The surface covered by this binder was made of several helices and their adjoining loops, with a mixture of nonpolar, polar and charged side chains. It belonged to a DUF2533 domain-containing protein from Bacillaceae, and the binder was a helical miniprotein of 92 residues. All structures and binding effects described here were predicted by computation, and none was measured in an experiment.

The target sequence was: MSVHKEISKHSNKQNQLVQQFMILDEQREKAIDEAVQLCSAGKPFTTDHINQVTNEINVLARRGVVPQRKLVTTEMVEEYVARLK

The starting binder was: NHFEGLSPYSIKSLIWMFKILKEEAQRLIKRGAEKYLIEEALAMVEVMKKQFPKHKFLQDQFDYLYNLFKNNEFEAAEKTAQDLIEAAEAAQ

Predicted structure:
Amino acid sequence: MSVHKEISKHSNKQNQLVQQFMILDEQREKAIDEAVQLCSAGKPFTTDHINQVTNEINVLARRGVVPQRKLVTTEMVEEYVARLK
Amino acid sequence: NHFEGLSPYSIKSLIWMFKILKEEAQRLIKRGAEKYLIEEALAMVEVMKKQFPKHKFLQDQFDYLYNLFKNNEFEAAEKTAQDLIEAAEAAQ
């Protein structure tokens, strides 16, 4: 097994982890947008879906290539919506 | 070119990393200088920099990006990340 083959396997796994992070991070942003829209409309909302995705991101982050994301509370969403006004 | 000695997979990974940093800068432009978003961006750059410990150009670029986020220069961080994406795509 050559050095080039070992380097290629490492780079491929790194690329896959970063791609997975991008997919999950986009899903997290969409979930945040949904919660913000509900909050802005004065409707009931939760951050459960946001944090399900956040936890999935943080599992990937244990591999050290991608960053962690902070859990989102309903208070954080309310504060953000208040700043938009 | 600045990406000499990197495998095609490493260049693909860098393009994704620069896209992540560009999006982080865009969030900071839109939402403002939120402490937790800045801290996440700084940690992100450090993790990425460690993946290329012997590559002088990348070390310098990640150090530059780190300082841009640290100093709330988010428009410059977005532009730098975009310029790096384009340079890495041209090196493929």

The first candidate combined E24K in the binder's first helix with V47L in its second, and the modelled interaction got weaker. One mutation reversed a charge and the other enlarged a nonpolar side chain. Neither this candidate nor the start could be placed reliably on the target, so contacts offered no explanation.

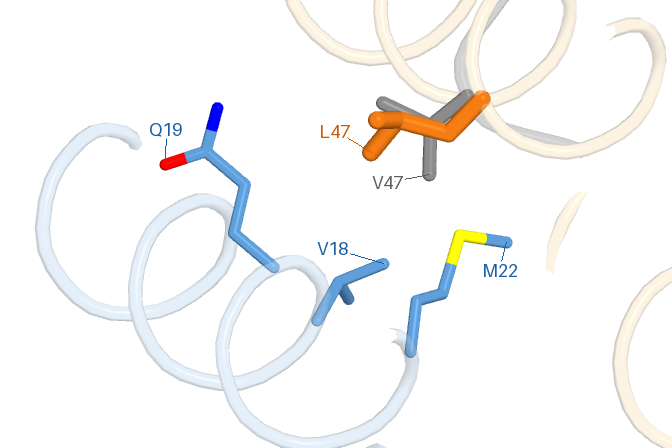
V47L is shown with the old binder laid onto the new pose, the old side chain gray, the new one orange, and target Val18, Gln19 and Met22 blue. The close-ups each come from a single predicted structure, whose polar contacts are dashed; the text follows the consensus of the predictions, so the two can differ.

S10Q, in the first helix, left the modelled interaction about the same. The longer polar side chain brought no settled binding arrangement, and the starting design stayed in place.

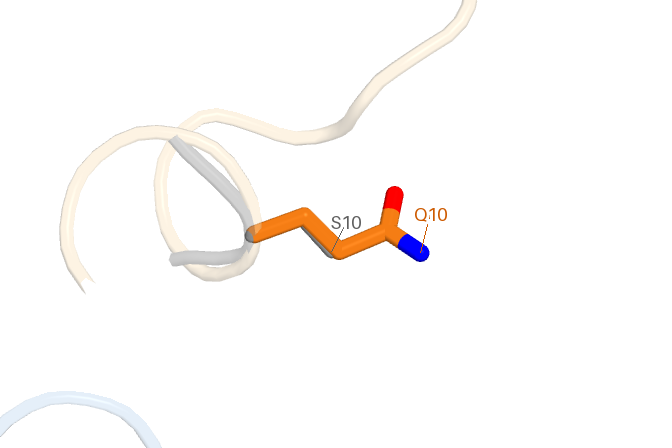
S10Q is shown with the old binder laid onto the new pose and no target residue near enough to draw.

With R27E, the modelled interaction became weaker. This mutation turned a positive charge on the first helix negative, but the binder's placement remained too uncertain to blame a particular contact.

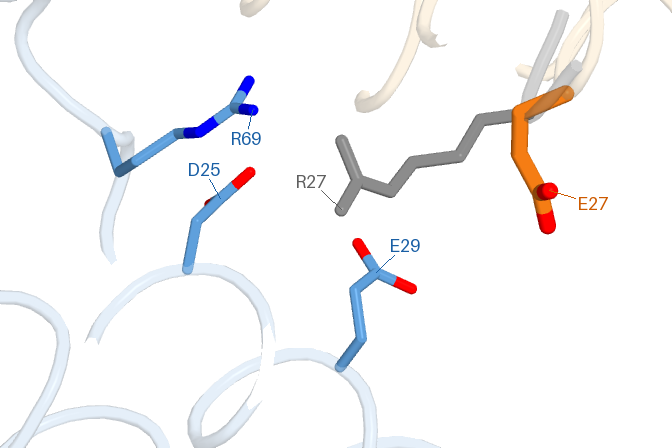
R27E is shown with target Asp25, Glu29 and Arg69.

W16K made the modelled interaction far stronger. The binder now took a well-defined position, with Lys16 on its first helix hydrogen bonding to target Asn15 and lying against target Val18, Gln19 and Met22. Lysine offers a flexible hydrocarbon stem and a polar tip, which plausibly suited a spot where the rigid tryptophan was too bulky. This became the best design so far.

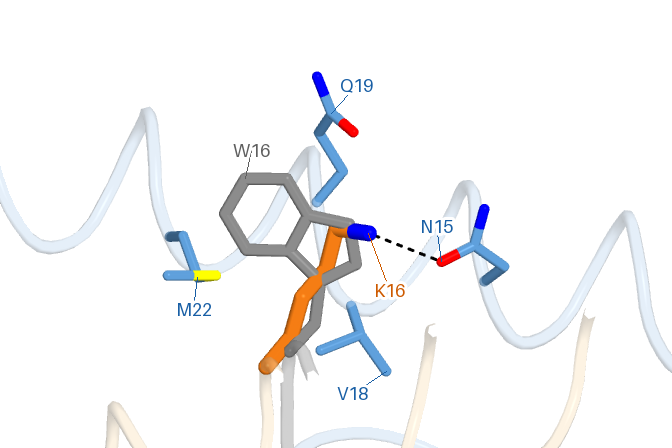
W16K appears beside target Asn15, Val18, Gln19 and Met22.

On that background, I20S weakened the modelled interaction. Binder Ile20 had rested against target Phe21 and Met22, which serine hardly reached. Salt bridges formed from binder Arg31 and Glu40 to target Asp33 and Arg28, respectively, while binder Glu24 came near the similarly charged target Asp25. The lost nonpolar packing probably outweighed any gains.

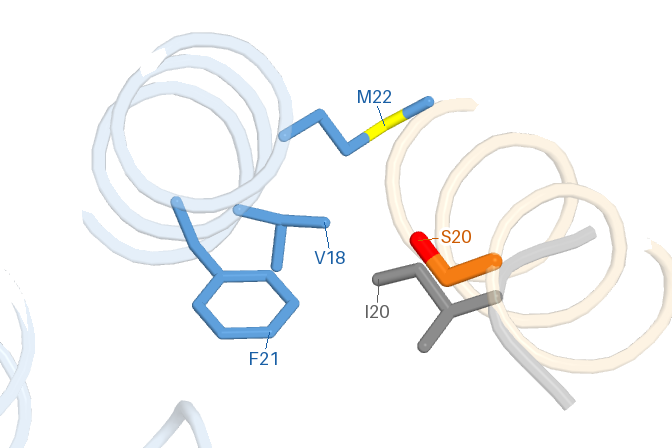
I20S is drawn with target Val18, Phe21 and Met22.

The modelled interaction held steady with E39H, in the second helix. Binder Glu39 had formed a salt bridge with target Lys70, whereas histidine found no lasting partner. That bridge seemed dispensable, though the mutation was not kept.

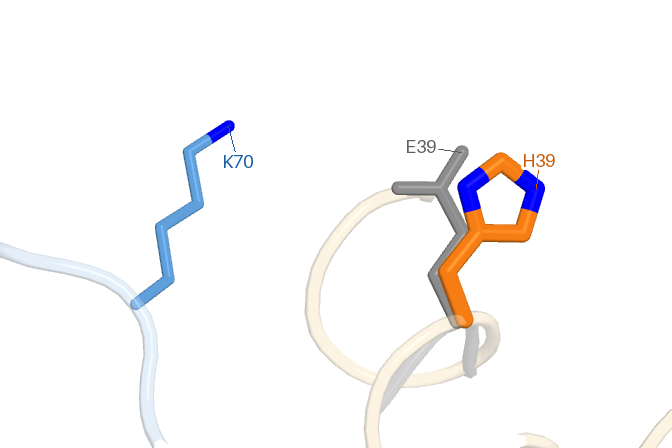
E39H appears with target Lys70.

Pairing Y9F with Y36L made the modelled interaction far weaker. Binder Tyr9 had touched target Ser11 and Asn12, and binder Tyr36 had leaned on target Met76 at the other end of the interface. With one hydroxyl and one aromatic ring gone, the binder lost its defined placement, and this candidate could not separate the two effects.

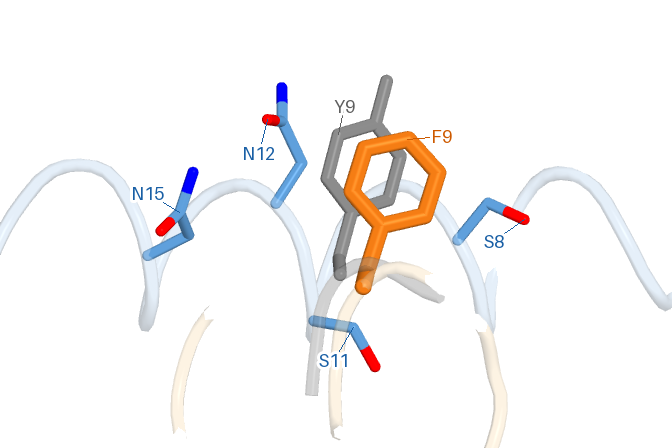
Y9F is shown among target Ser8, Ser11, Asn12 and Asn15.

V47I made no appreciable difference to the modelled interaction. From the second helix, both side chains lay against the target loop at Val65, Val66 and Pro67. There was apparently room for an extra carbon but no reward for it, and valine stayed.

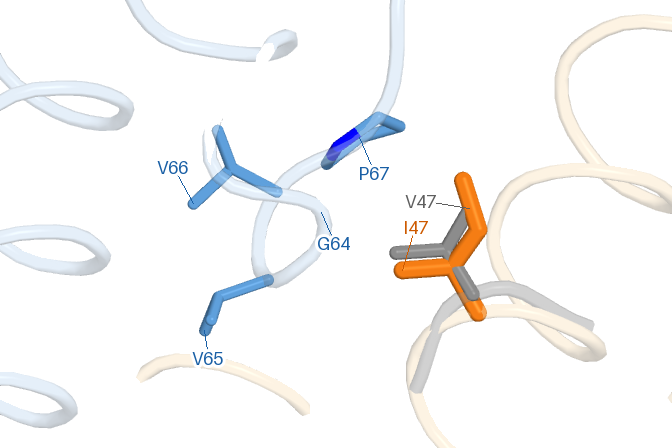
V47I is drawn beside target Gly64, Val65, Val66 and Pro67.

Under Y36K alone, the modelled interaction grew much weaker. A charged chain replaced the ring that had covered target Met76, and the binder could no longer be positioned with confidence. Together with the earlier candidate carrying leucine here, this suggested that the site favored a broad aromatic face.

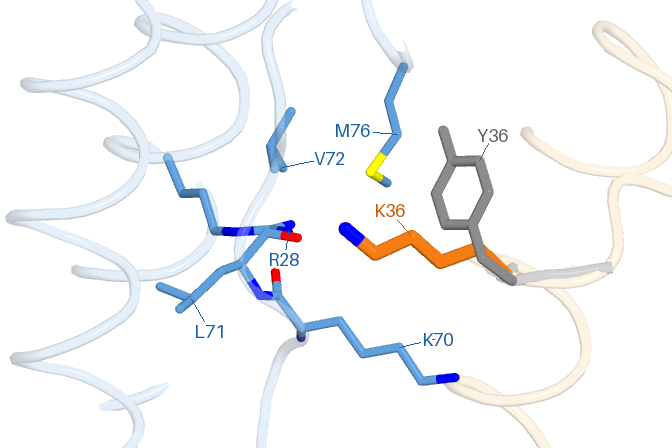
Y36K, with the variant laid onto the earlier design's pose, appears with target Arg28, Lys70, Leu71, Val72 and Met76.

K16V gave a weaker modelled interaction. Valine preserved the packing against target Val18, Gln19 and Met22 but could not hydrogen bond to target Asn15. A side chain less bulky than tryptophan thus seemed enough to seat the binder, with lysine's polar tip likely adding something more.

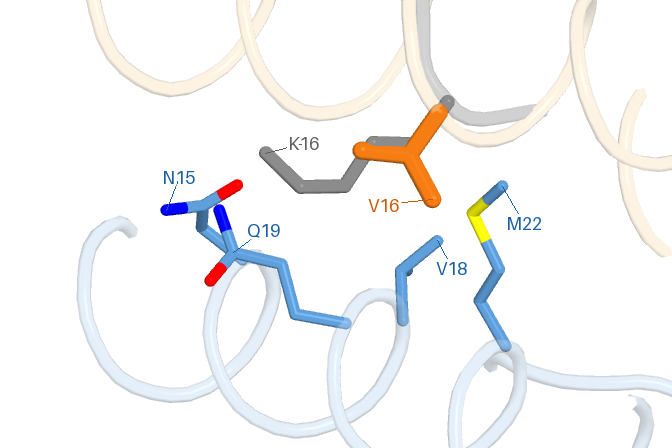
K16V is shown with target Asn15, Val18, Gln19 and Met22.

The modelled interaction became far weaker with R31A. Near the end of the first helix, binder Arg31 had made a salt bridge to target Glu29 and lain against target Tyr80. Alanine has neither the charge nor the reach for those jobs, which may explain why no reliable arrangement remained.

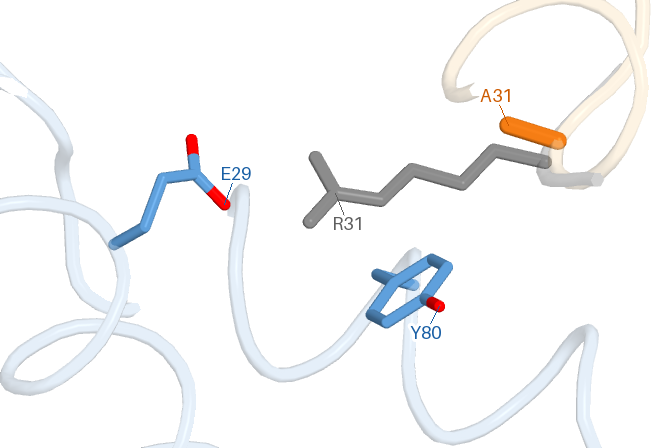
R31A, with the variant laid onto the earlier design's pose, appears with target Glu29 and Tyr80.

M17Y strengthened the modelled interaction. Like methionine, tyrosine at this first-helix position packed against target Val18, but it also hydrogen bonded to the backbone of target Val65, plausibly linking the binder to a helix and a loop at once. Elsewhere, binder Arg31 gained a salt bridge to target Asp33 and binder Glu39 settled against target Lys70, while binder Glu24 approached the negative target Asp25 and binder Glu34 lost its packing against target Arg83. The mutation joined W16K in the best design so far.

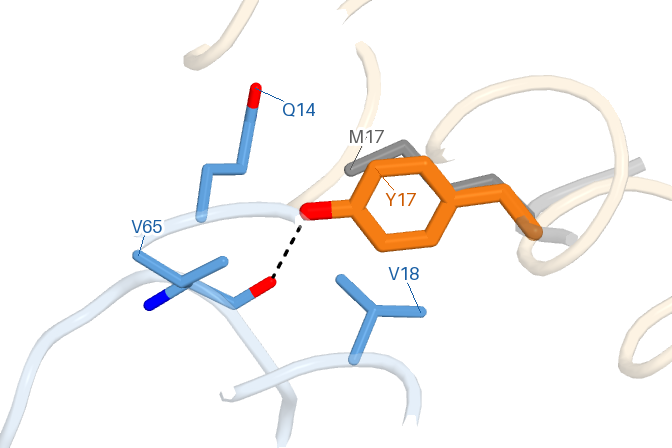
M17Y is drawn with target Gln14, Val18 and Val65.

After S13L, the modelled interaction was essentially unchanged. Binder Ser13 had touched target Gln14 and hydrogen bonded to the backbone of target Asn15. Leucine lay against target Asn15 and Val18, and the binder backbone at positions 9 and 13 bonded to that asparagine. The trade appeared even, and serine was retained.

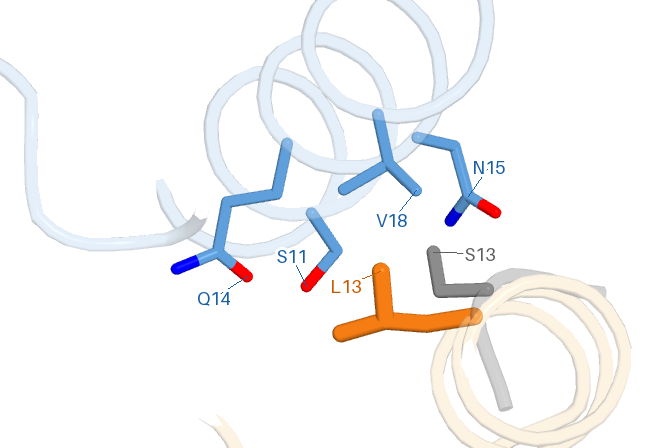
S13L appears among target Ser11, Gln14, Asn15 and Val18.

Y9L and M44T together produced a stronger modelled interaction. Binder Leu9 kept tyrosine's contacts with target Ser11 and Asn12. On the second helix, Thr44 gave up methionine's contact with target Phe21, stayed against target Pro67 and added a hydrogen bond to target Arg69.

Binder Ser13 also gained hydrogen bonds to target His10 and Asn15, and binder Glu24 no longer crowded target Asp25, although the bridges from binder Arg31 to target Asp33 and binder Glu40 to target Arg69 disappeared. The new hydrogen bonds may have helped, but neither mutation could be credited alone. Both were carried forward.

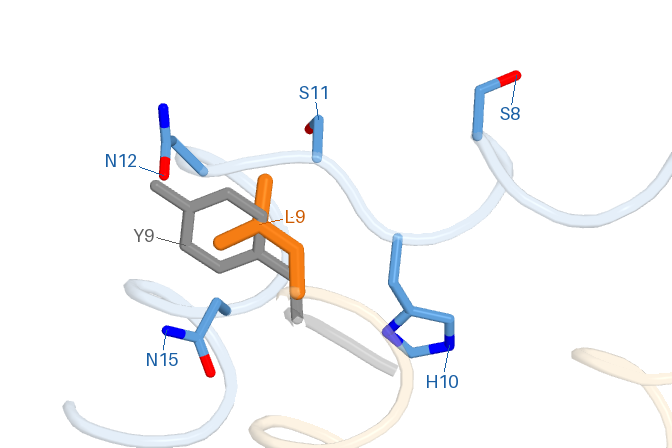
Y9L is shown with target Ser8, His10, Ser11, Asn12 and Asn15.

Combining K54D and N71D left the modelled interaction about where it was. Binder position 54, in a loop, only grazed target Glu6 with either charge, and position 71, in the third helix, had no persistent partner. Binder Arg31 regained its bridge to target Asp33 without evident benefit, and the pair was set aside.

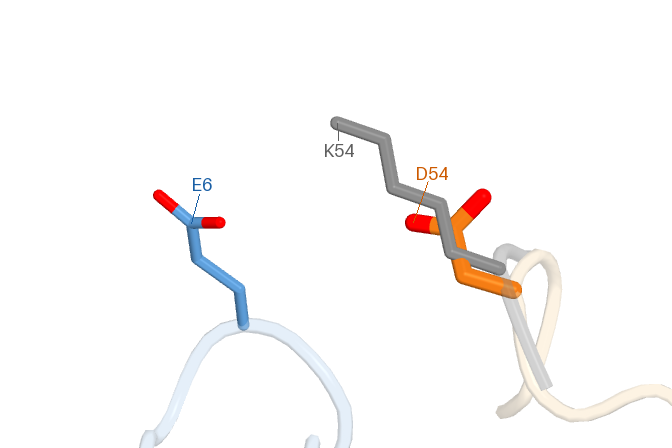
K54D is drawn with target Glu6.

S13N yielded a modelled interaction of similar strength. Asparagine hydrogen bonded to and packed against target Asn15, but binder positions 13 and 17 both lost touch with target His10. The bridge from binder Arg31 to target Asp33 returned, perhaps compensating, and the best design so far stood.

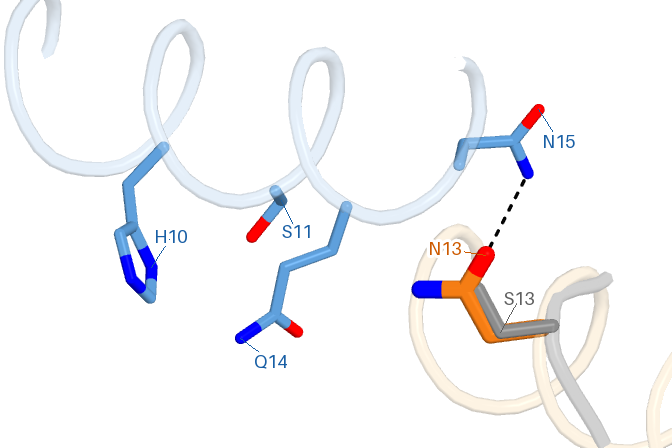
S13N appears beside target His10, Ser11, Gln14 and Asn15.

R27H left the modelled interaction weaker. Binder Arg27 had formed salt bridges with target Asp25 and Glu29, despite the nearby positive target Arg69. Histidine kept only the packing against Glu29, and binder Ser13 and Tyr17 lost contact with target His10. A preference for a long, positive side chain at this acidic patch would also fit the earlier result with glutamate.

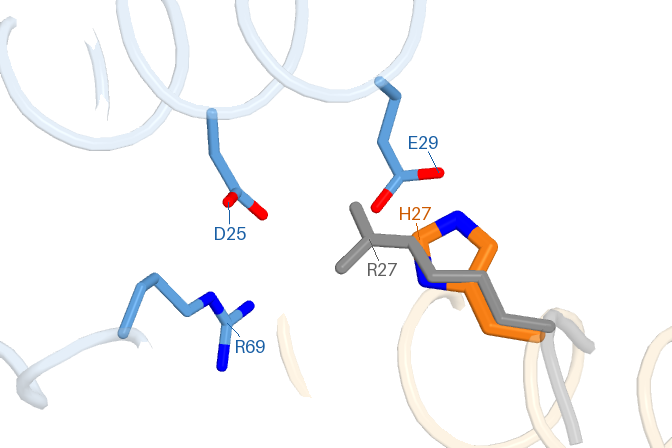
R27H is shown with target Asp25, Glu29 and Arg69.

With S10T, the modelled interaction stayed level. Binder Ser10 had merely brushed target His10, whereas threonine bonded to that residue's backbone and rested against target Lys9. Binder Leu9 meanwhile lost contact with target Ser11, possibly offsetting the gain, and the mutation was not adopted.

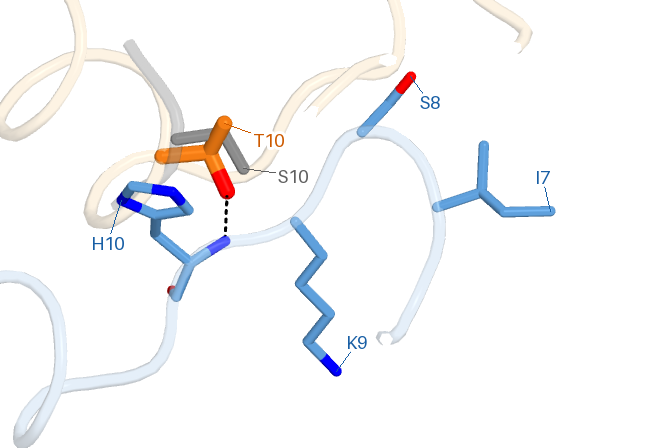
S10T is drawn with target Ile7, Ser8, Lys9 and His10.

K54H had no clear effect on the modelled interaction and was not kept. The binder loop lost its glancing contact with target Glu6. Binder Ser13 and Tyr17 also parted from target His10, while binder Arg31 bridged to target Asp33, in what looked like an even exchange.

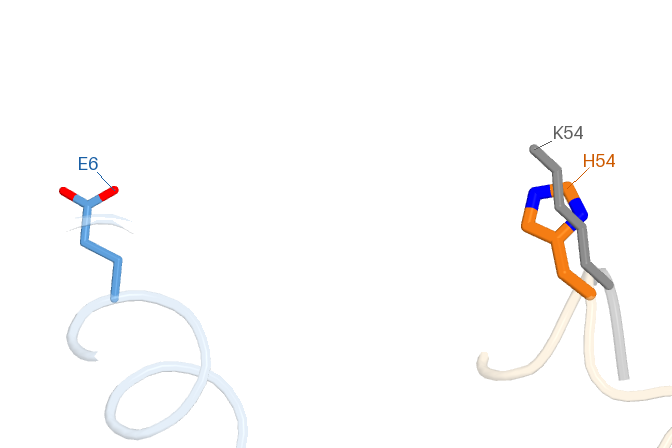
K54H appears with target Glu6.

The best design overall carried Y9L, W16K, M17Y and M44T. Its modelled interaction was far stronger than that of the start, and its interface was predicted with confidence.

Its sequence was: NHFEGLSPLSIKSLIKYFKILKEEAQRLIKRGAEKYLIEEALATVEVMKKQFPKHKFLQDQFDYLYNLFKNNEFEAAEKTAQDLIEAAEAAQ

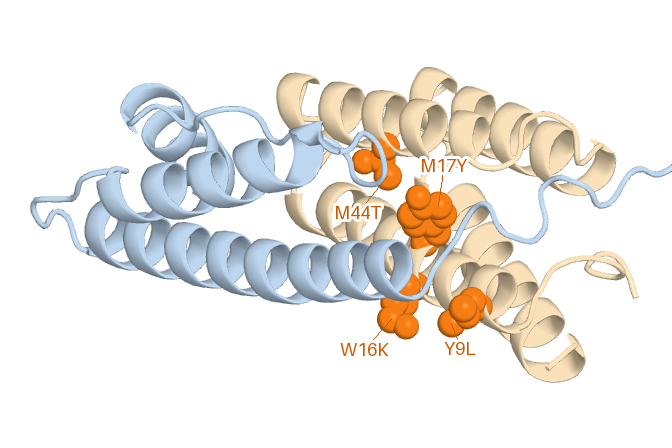
The whole final complex is shown with the target pale blue, the binder pale orange and the side chains that differ from the start as orange spheres.

Taken together, the predictions favored a first helix that combined nonpolar packing with well-placed polar groups. Binder Lys16 lay across target Val18 and Met22 while reaching target Asn15, binder Tyr17 joined target Val18 to the backbone of target Val65, and binder Ile20 supplied hydrophobic bulk against target Phe21 and Met22. Farther along, they favored long, positive side chains, with binder Arg27 and Arg31 facing the target's acidic Asp25 and Glu29.

On the second helix, the predictions favored an aromatic binder Tyr36 against target Met76, and accepted valine or isoleucine at binder position 47 against the target loop. Binder Thr44, bonded to target Arg69, was favored in combination with binder Leu9. Binder positions 10, 13, 39, 54 and 71 tolerated the substitutions tried, and extra contacts there did not ensure stronger predicted binding. The binder choices to avoid, by these predictions, were tryptophan or valine at 16, a small polar residue at 20, removal of either arginine at 27 or 31, and loss of the aromatic ring at 36.